# Substitutions in a nanobody designed against a tail assembly chaperone

The starting design was a 116-residue nanobody (VHH) aimed at a tail assembly chaperone from the Terrabacteria group. All structures and binding outcomes here were computed, and none came from an assay.

Target sequence: MNKLTFDTGLKTYTINEACEVRFNPTDSTFVRRLYEAFDALEKKQDTYREEVEKLSEPEKILAFADARDAEMRGVIDGLLGDSVCSSLFGNMNVYALADGLPAWCNLMLAIFAEVDASMSKEQKLTNPRIKKYMEKYKR

Starting nanobody: QVQLQESGGGLVQPGGSLRLSCAASGDVSSINVMGWYRQSPGKQRELVATITSSGFTKHVYSVKGRFTISRENAKNAWYLQMNSLKPEDTGVYYCHAFFVSSPDSWGQGTQVTVSS

The two are predicted to dock like this:
């Protein structure tokens, strides 16, 4: 049996010592999927904010939060791997705050930062969407 | 886009069971989260349970331990097993598909009536 090997540039990242994800941070297909998904989710956040403001019953507010958690987990796991959210967050709602931001935001900012750093080595491609999200969510 | 069709509703006595089915057709691979919602007369549609593409499930408190969401990938089908039904579970149950970059898709609904 003859074997060939070569470097694909796929890198393995350990996140919070809890899970491993693999991607090539200069792969434009991955980067596009990442940005498009989170741009679409960002656009939904204003609608969600308006909807929750109309709710007053605690049980309905909690059910609303459950729906948003499931949606965000579905997107993150679809982008990064099936077990990512369960490994990083367990049963914690991914919108729970850490340092003033939802926990899912902190994860995605870390990934965006790695993508940006890796692209600056190749021929930095400043993406306005990264800058917009980092400015909106910086604290 | 996907088309969703619910089935399995009906009339049942308190304490009884029903299994709802949701069949999906179209671009099923693009679905990020499937869910079941219900609407009682005069009320807004509310979440019952969700299942992500990775299989993570959530059930709202009022149905936890009684209802179970599941999926059968080979048939592009999702289910809601409803046990220990109560009159307050009465309503129209809707299958729902969430997409990150497309509008949500809803089924037509199936009636569940729990009464003596």
């Amino acid at each position: 049996m003859n074997k060939l090997t070569f470097d694909t540039g796929l890198k393995t990242y350990t996140i919070n010592e809890a899970c491993e994800v693999r991607f090539n941070p200069t792969d434009s297909t991955f980067v596009r999927r990442l940005y498009e998904a989170f741009d679409a989710l960002e656009k939904k956040q204003d609608t969600y904010r308006e909807e929750v403001e109309k709710l007053s019953e605690p049980e309905k507010i909690l059910a609303f939060a459950d729906a948003r958690d499931a949606e965000m987990r579905g997107v993150i796991d679809g982008l990064l791997g099936d077990s990512v959210c369960s490994s990083l967050f367990g049963n914690m709602n991914v919108y729970a705050l850490a340092d003033g931001l939802p926990a899912w935001c902190n994860l995605m900012l870390a990934i965006f930062a790695e993508v940006d750093a890796s692209m600056s080595k190749e021929q930095k491609l400043t993406n306005p969407r990264i800058k917009k999200y980092m400015e909106k969510y910086k604290r | 886009q996907v088309q969703l069709q619910e089935s399995g509703g009906g009339l049942v006595q308190p304490g009884g069971s029903l299994r709802l089915s949701c069949a999906a057709s179209g671009d099923v691979s693009s679905i990020n989260v499937m869910g079941w919602y219900r609407q009682s007369p005069g009320k807004q549609r509310e979440l019952v349970a969700t299942i992500t593409s990775s299989g993570f499930t959530k059930h709202v408190y009022s149905v936890k331990g009684r209802f179970t969401i599941s999926r059968e990938n080979a048939k592009n089908a999702w289910y809601l097993q409803m046990n220990s039904l109560k009159p307050e579970d009465t309503g129209v149950y809707y299958c729902h598909a969430f997409f990150v970059s497309s509008p949500d898709s809803w089924g037509q609904g199936t009636q569940v009536t729990v009464s003596s």

Residues are numbered sequentially along each chain, without an antibody numbering scheme.

The nanobody sat mainly along one helical stretch of the target. Its framework residues Val60 and Leu47 covered the target's Ala63, Asp66 and Ala67, while Val33 in CDR1 and Thr50 in CDR2 met Ala70. Elsewhere in CDR2, Thr52 lay against the target's Gly74, Phe56 against Arg73, and Ser54 against Asp77 and Asp82, while Lys58 formed salt bridges with Asp66 and Asp69. In CDR3, Phe98 contacted the target's Lys44 and Glu71, and Val100 reached Ala37 and Val75.

Each variant was built on the baseline, meaning the best design so far, and compared with it.

## 1. K58R

The predicted effect of K58R, in CDR2, was positive. Lysine had paired with the target's Asp66 and Asp69. Arginine kept the Asp69 salt bridge, lay against both aspartates and hydrogen-bonded to the backbone of the target's Asn91. Its longer reach and broad guanidinium group probably outweighed the lost Asp66 salt bridge and the nearby positive charge of the target's Arg73. K58R became the baseline.

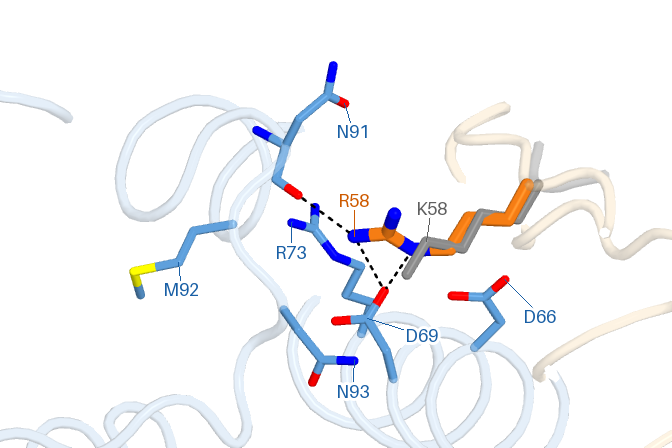
K58R among the target's Asp66, Asp69, Arg73 and Asn91, with the old side chain gray, the new one orange and target residues blue. Here and below, any dashes link polar atoms that lie close in one sampled model; only those that persist from model to model count as bonds in the text.

## 2. V33R

With V33R in CDR1, the target was predicted to be engaged far worse than by the baseline. Valine had rested against the target's Ala70, but the arginine variant could not be placed reliably, so its contacts are unknown. A long, charged side chain may not fit so close to the helix. Val33 stayed.

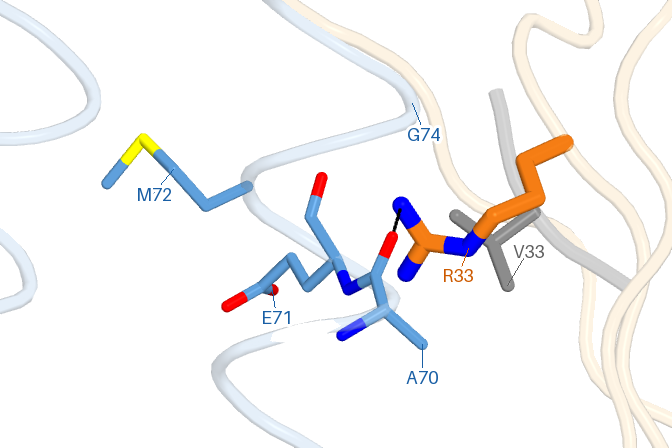
V33R near the target's Ala70, Glu71 and Gly74.

## 3. F98Y

F98Y modified CDR3, and predicted affinity fell sharply. Phenylalanine had lain against the target's Lys44 and Glu71. Tyrosine kept the Glu71 contact and met Lys44 through a hydrogen bond instead. That bond may not have repaid the cost of taking a hydroxyl out of water at a spot suited to nonpolar packing. The substitution was dropped.

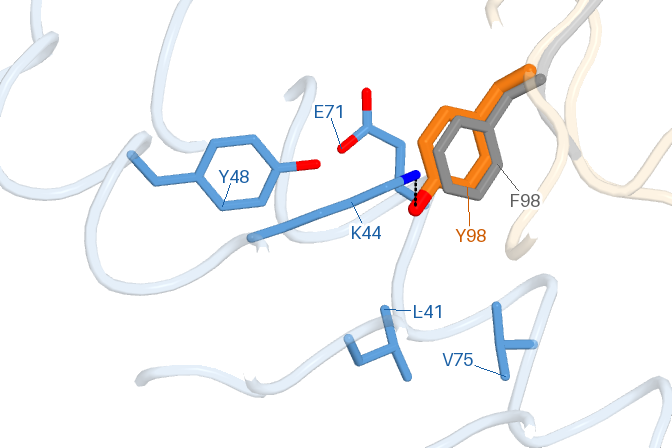
F98Y beside the target's Lys44 and Glu71.

## 4. T52F

T52F, in CDR2, made the modelled binder much less sticky toward the target. Threonine had sat against the target's Gly74, and phenylalanine gave no trustworthy binding arrangement. Glycine lets a partner come very close to a helix, so there was probably little room for a ring. Thr52 was retained.

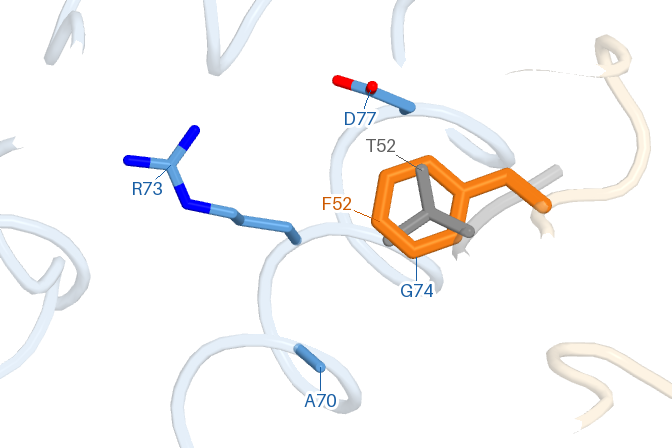
T52F near the target's Ala70, Arg73 and Gly74.

## 5. T50H

The sequence containing T50H, also in CDR2, was predicted to bind far more loosely. Histidine kept threonine's contact with the target's Ala70 and added Asp66, while the binder's Arg58 lost its packing against Asp69. The larger ring may have crowded the acidic patch used by that arginine. The baseline was unchanged.

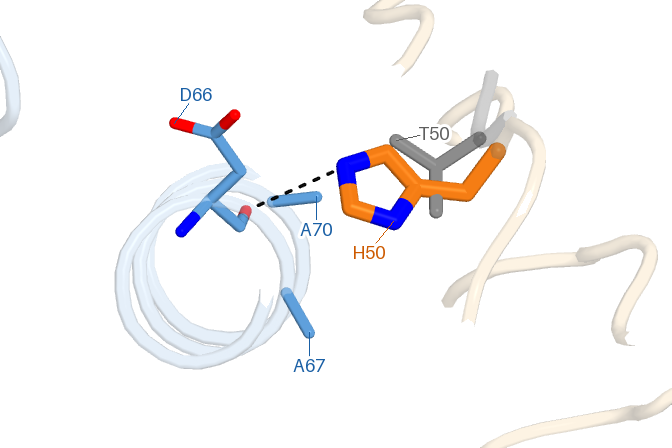
T50H facing the target's Asp66, Ala67 and Ala70.

## 6. V33Q

The computed effect of V33Q, in CDR1, was strongly negative. Glutamine replaced valine's nonpolar contact with the target's Ala70 by a hydrogen bond to its backbone, and the whole nanobody shifted. New framework contacts appeared, but the binder's Ser54 lost its hydrogen bonds to Asp77 and the Asp82 backbone, forming a different one to Asp82. As with arginine, extra length seemed hard to accommodate, and valine was kept.

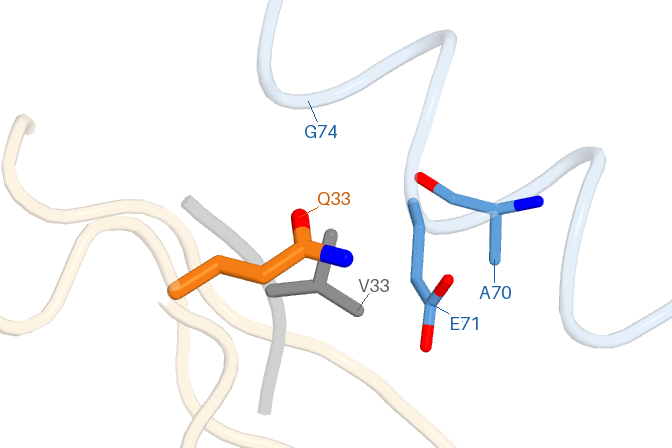
V33Q beside the target's Ala70, Glu71 and Gly74.

## 7. F98L

With F98L in CDR3, predicted binding was about as good as the baseline's. Leucine kept contact with the target's Glu71 but not Lys44, which instead hydrogen-bonded to the backbone of the binder's Phe99. The binder's Asn32 gained hydrogen bonds to the target backbone, while Leu47, Thr50 and Arg58 lost some packing. Taken with the tyrosine result, this suggested that nonpolar character mattered more here than aromaticity. With no clear gain, Phe98 stayed.

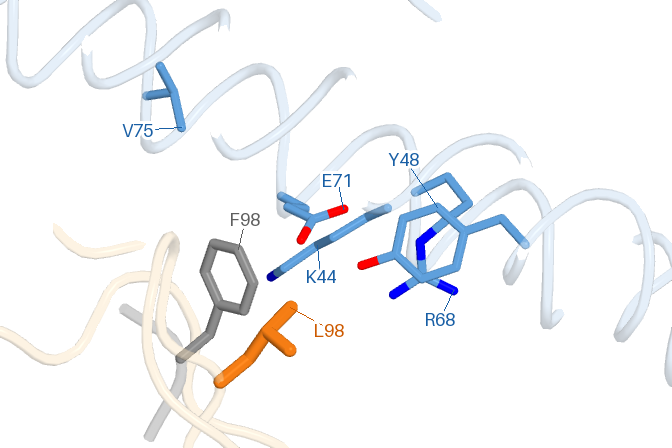
F98L near the target's Lys44, Tyr48 and Glu71.

## 8. S101Y

S101Y changed CDR3, and predicted affinity rose. Serine had only grazed the target's Ala40, whereas tyrosine lay against it and hydrogen-bonded to the backbone of Ala37. Nearby, the binder's Phe98 gained contact with Leu41, Val100 moved from Ala37 to Ala40, and the Phe99 backbone bonded to Lys44. Leu47 and Arg58 gave up some packing. Alanines leave a helix face open, and the ring probably covered surface that serine could not reach. The baseline became K58R+S101Y.

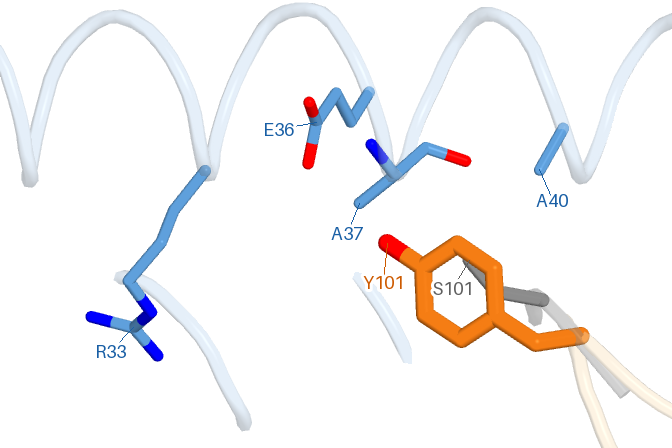
S101Y alongside the target's Ala37 and Ala40.

## 9. R58T

R58T, in CDR2, was predicted to make the binder far less sticky. Threonine only brushed the target's Ala70, giving up arginine's Asp69 salt bridge, Asp66 packing and Asn91 backbone bond. A short, neutral side chain presumably could neither reach the aspartates nor complement their charge. Arg58 was kept.

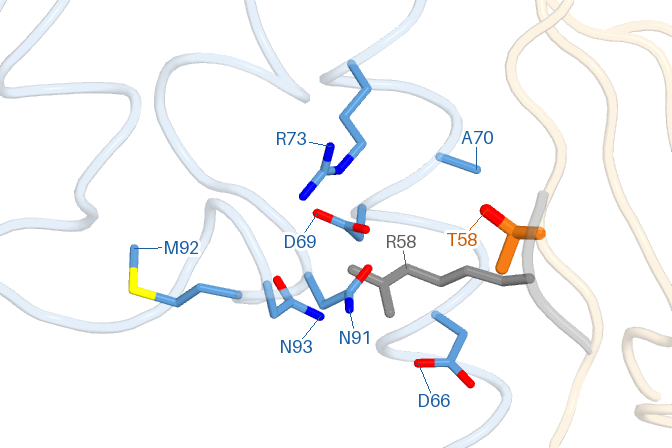
R58T with the target's Asp66, Asp69, Ala70 and Asn91.

## 10. S54G

The sequence containing S54G, in CDR2, bound about as tightly as the baseline in the prediction. Serine had hydrogen-bonded to the target's Asp77 and the Asp82 backbone, while glycine made only marginal contact with Asp82. However, the binder's Ser53 picked up a hydrogen bond to Asp82, Phe56 reached Asn91, and Arg58 bonded to the Met92 backbone. These gains may have offset the loss, along with reduced packing elsewhere. The substitution was not adopted.

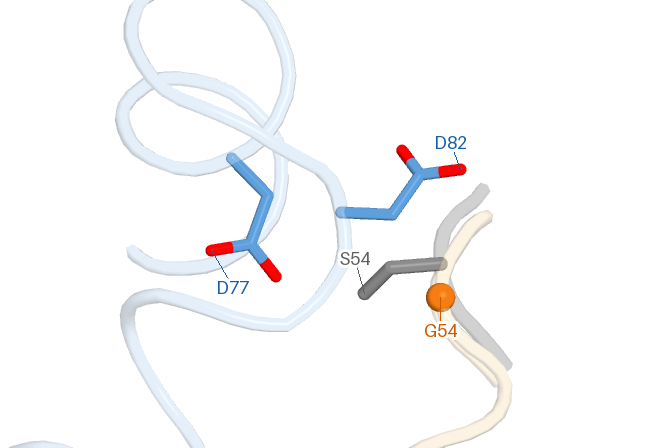
S54G near the target's Asp77 and Asp82.

## 11. Y101R

The predicted effect of Y101R, in CDR3, was a large loss of binding. Arginine formed a salt bridge with the target's Glu36 but gave up tyrosine's Ala40 packing and Ala37 backbone bond. An ion pair competing with water was probably a poor trade for a ring seated on the helix. Tyr101 remained.

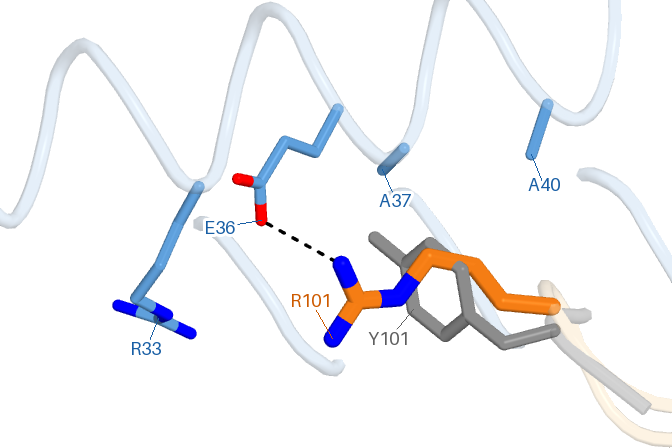
Y101R near the target's Glu36, Ala37 and Ala40.

## 12. V33I

With V33I in CDR1, the modelled binder engaged the target far worse. In this baseline, valine contacted the target's Ala70 and Glu71, whereas isoleucine contacted Ala70 and Gly74. The binder's Thr52 lost Ala70, and Ser54 lost its packing against Asp77. Such modest changes do not fully explain the size of the drop. Still, arginine, glutamine and isoleucine are all larger than valine, which suggested a tight size limit. Val33 stayed.

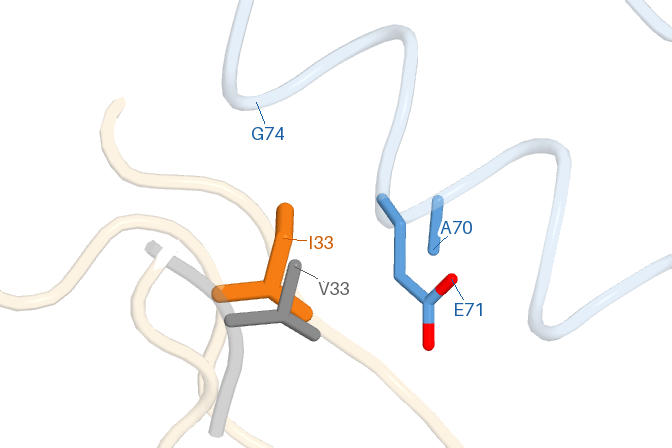
V33I facing the target's Ala70, Glu71 and Gly74.

## 13. F56Q

F56Q altered CDR2, and computed affinity dropped steeply. Phenylalanine had lain against the target's Arg73, while glutamine only skimmed Asp77 and Ser83. The binder's Asn32, Val33 and Leu47 also lost contacts, and its Asp104 came near the like-charged Glu71 of the target. An aromatic face suits arginine through nonpolar and cation–π interactions, which an amide probably could not replace. Phe56 was retained.

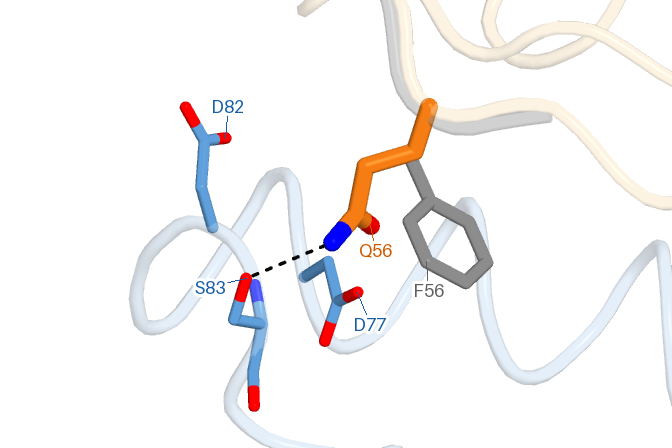
F56Q near the target's Asp77, Asp82 and Ser83, with the old binder laid onto the new pose.

## 14. R58N

R58N, in CDR2, left the binder much less sticky in the model. Asparagine scarcely reached the target's Ala70 and made none of arginine's contacts with Asp66, Asp69 or Asn91. The nanobody also shifted its position. As with threonine, hydrogen-bonding ability apparently could not make up for lost length and charge. The variant was set aside.

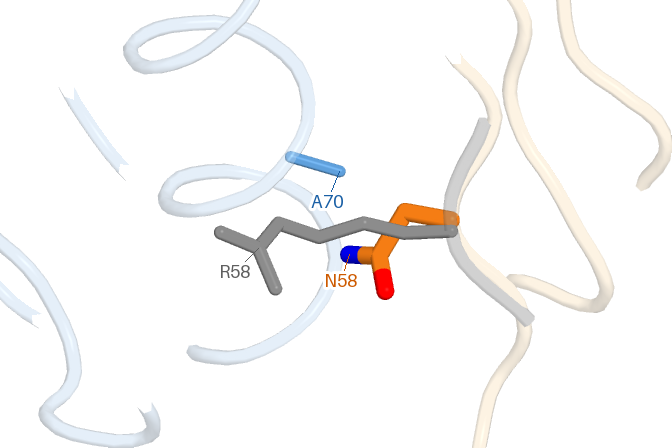
R58N near the target's Ala70, with the old binder laid onto the new pose.

## 15. R58P

The sequence containing R58P, in CDR2, was expected to bind far more loosely. Proline made only glancing contact with the target's Ala70 and lost arginine's hold on the acidic patch. A new salt bridge between the binder's framework Lys43 and the target's Glu57 did not rescue it. Proline may also strain the backbone, but being short and uncharged, like threonine and asparagine, could be explanation enough. Arg58 stayed.

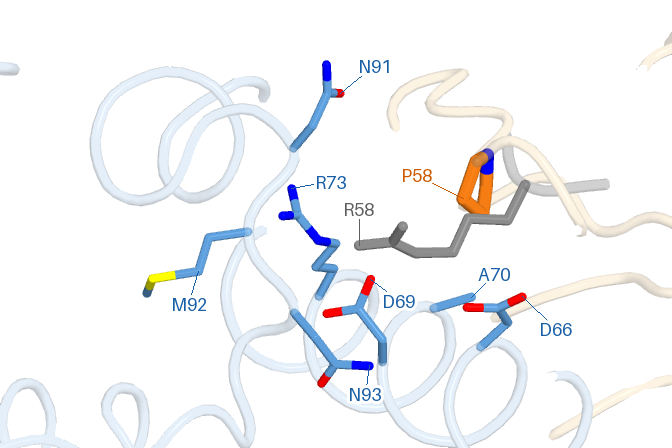
R58P with the target's Asp66, Asp69, Ala70 and Arg73.

## 16. Y101P

The modelled effect of Y101P, in CDR3, was strongly negative. Proline hardly met the target's Ala40 and lost tyrosine's bond to the Ala37 backbone. Like the original serine, it was probably too small to cover this patch, and it may also have constrained the loop. Tyrosine was kept.

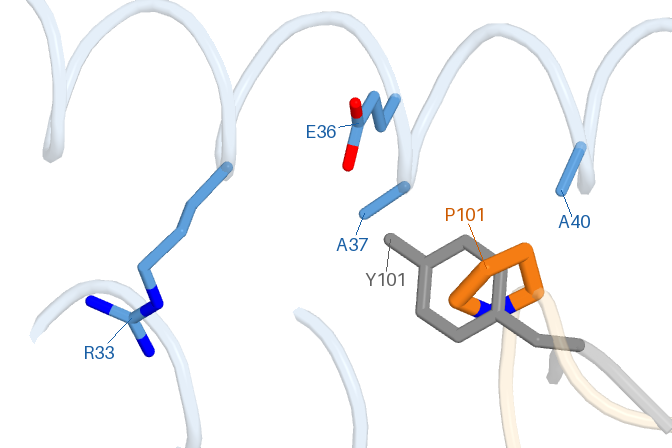
Y101P near the target's Ala37 and Ala40.

## 17. S53L

With S53L in CDR2, the target was predicted to be engaged about as well as before. Serine had been at the edge of contact with the target's Gly74, and leucine found no consistent partner. The position seemed too peripheral for added hydrophobic bulk to matter, and the baseline stood.

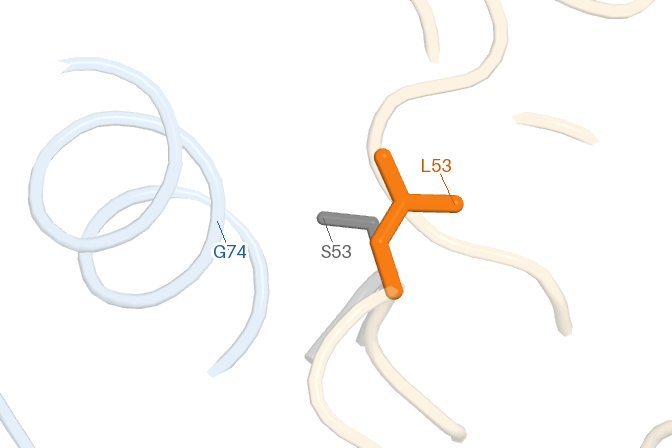
S53L near the target's Gly74.

## 18. N32Q

N32Q lengthened a CDR1 side chain, and predicted affinity held roughly steady. Asparagine had rested against the target's Gly74, while glutamine only brushed Gly74 and Val75. Elsewhere, the binder's Ser62 gained a hydrogen bond to Glu59 and Val100 reached Val75, while Val33 lost Glu71. These small changes may have cancelled out. Asn32 was retained.

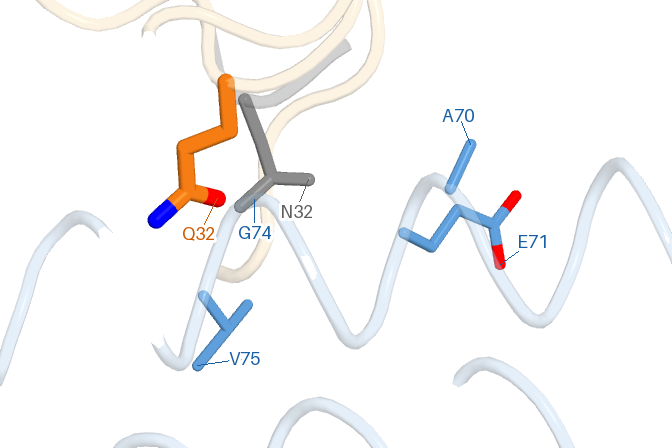
N32Q near the target's Gly74 and Val75.

## The final design

The best design overall was K58R+S101Y. It was predicted to bind far better than the starting nanobody, and its interface was modelled with confidence.

Final nanobody: QVQLQESGGGLVQPGGSLRLSCAASGDVSSINVMGWYRQSPGKQRELVATITSSGFTRHVYSVKGRFTISRENAKNAWYLQMNSLKPEDTGVYYCHAFFVYSPDSWGQGTQVTVSS

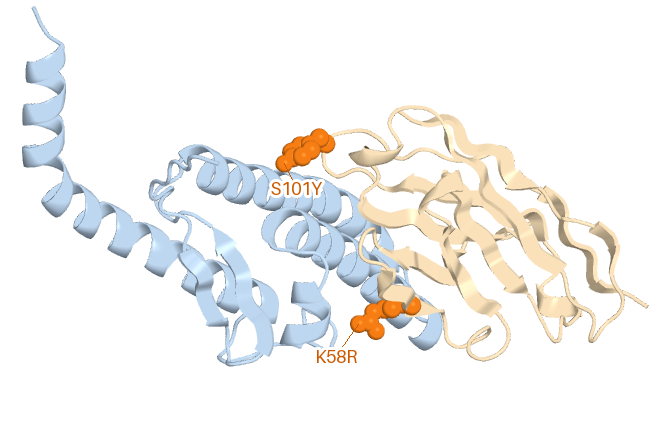
The final complex, with the target pale blue, the binder pale orange and the side chains that differ from the start as orange spheres.

## What this target wants from a binder

The predictions favored a long, positively charged side chain at binder position 58, facing the target's Asp66 and Asp69. Arginine, which also reached the Asn91 backbone, did better than lysine. At position 101 they favored tyrosine, covering the target's Ala40 and bonding to the Ala37 backbone. Around it, CDR3 held the target's Lys44 through the backbones of Phe99 and Ser102 and a salt bridge from Asp104.

Between those sites, the models preferred compact residues against the target's Ala70: valine at binder position 33 and threonine at 50 and 52. They also favored an aromatic ring at 56 against the target's Arg73, and nonpolar phenylalanine or leucine at 98 beside Glu71. Positions 32, 53 and 54 each tolerated the one substitution tried.

The predictions argued against added bulk at 33, 50 or 52, short neutral residues at 58, polar replacements at 56 or 98, and arginine or proline at 101. A new hydrogen bond or salt bridge did not improve predicted binding when it displaced well-fitted packing.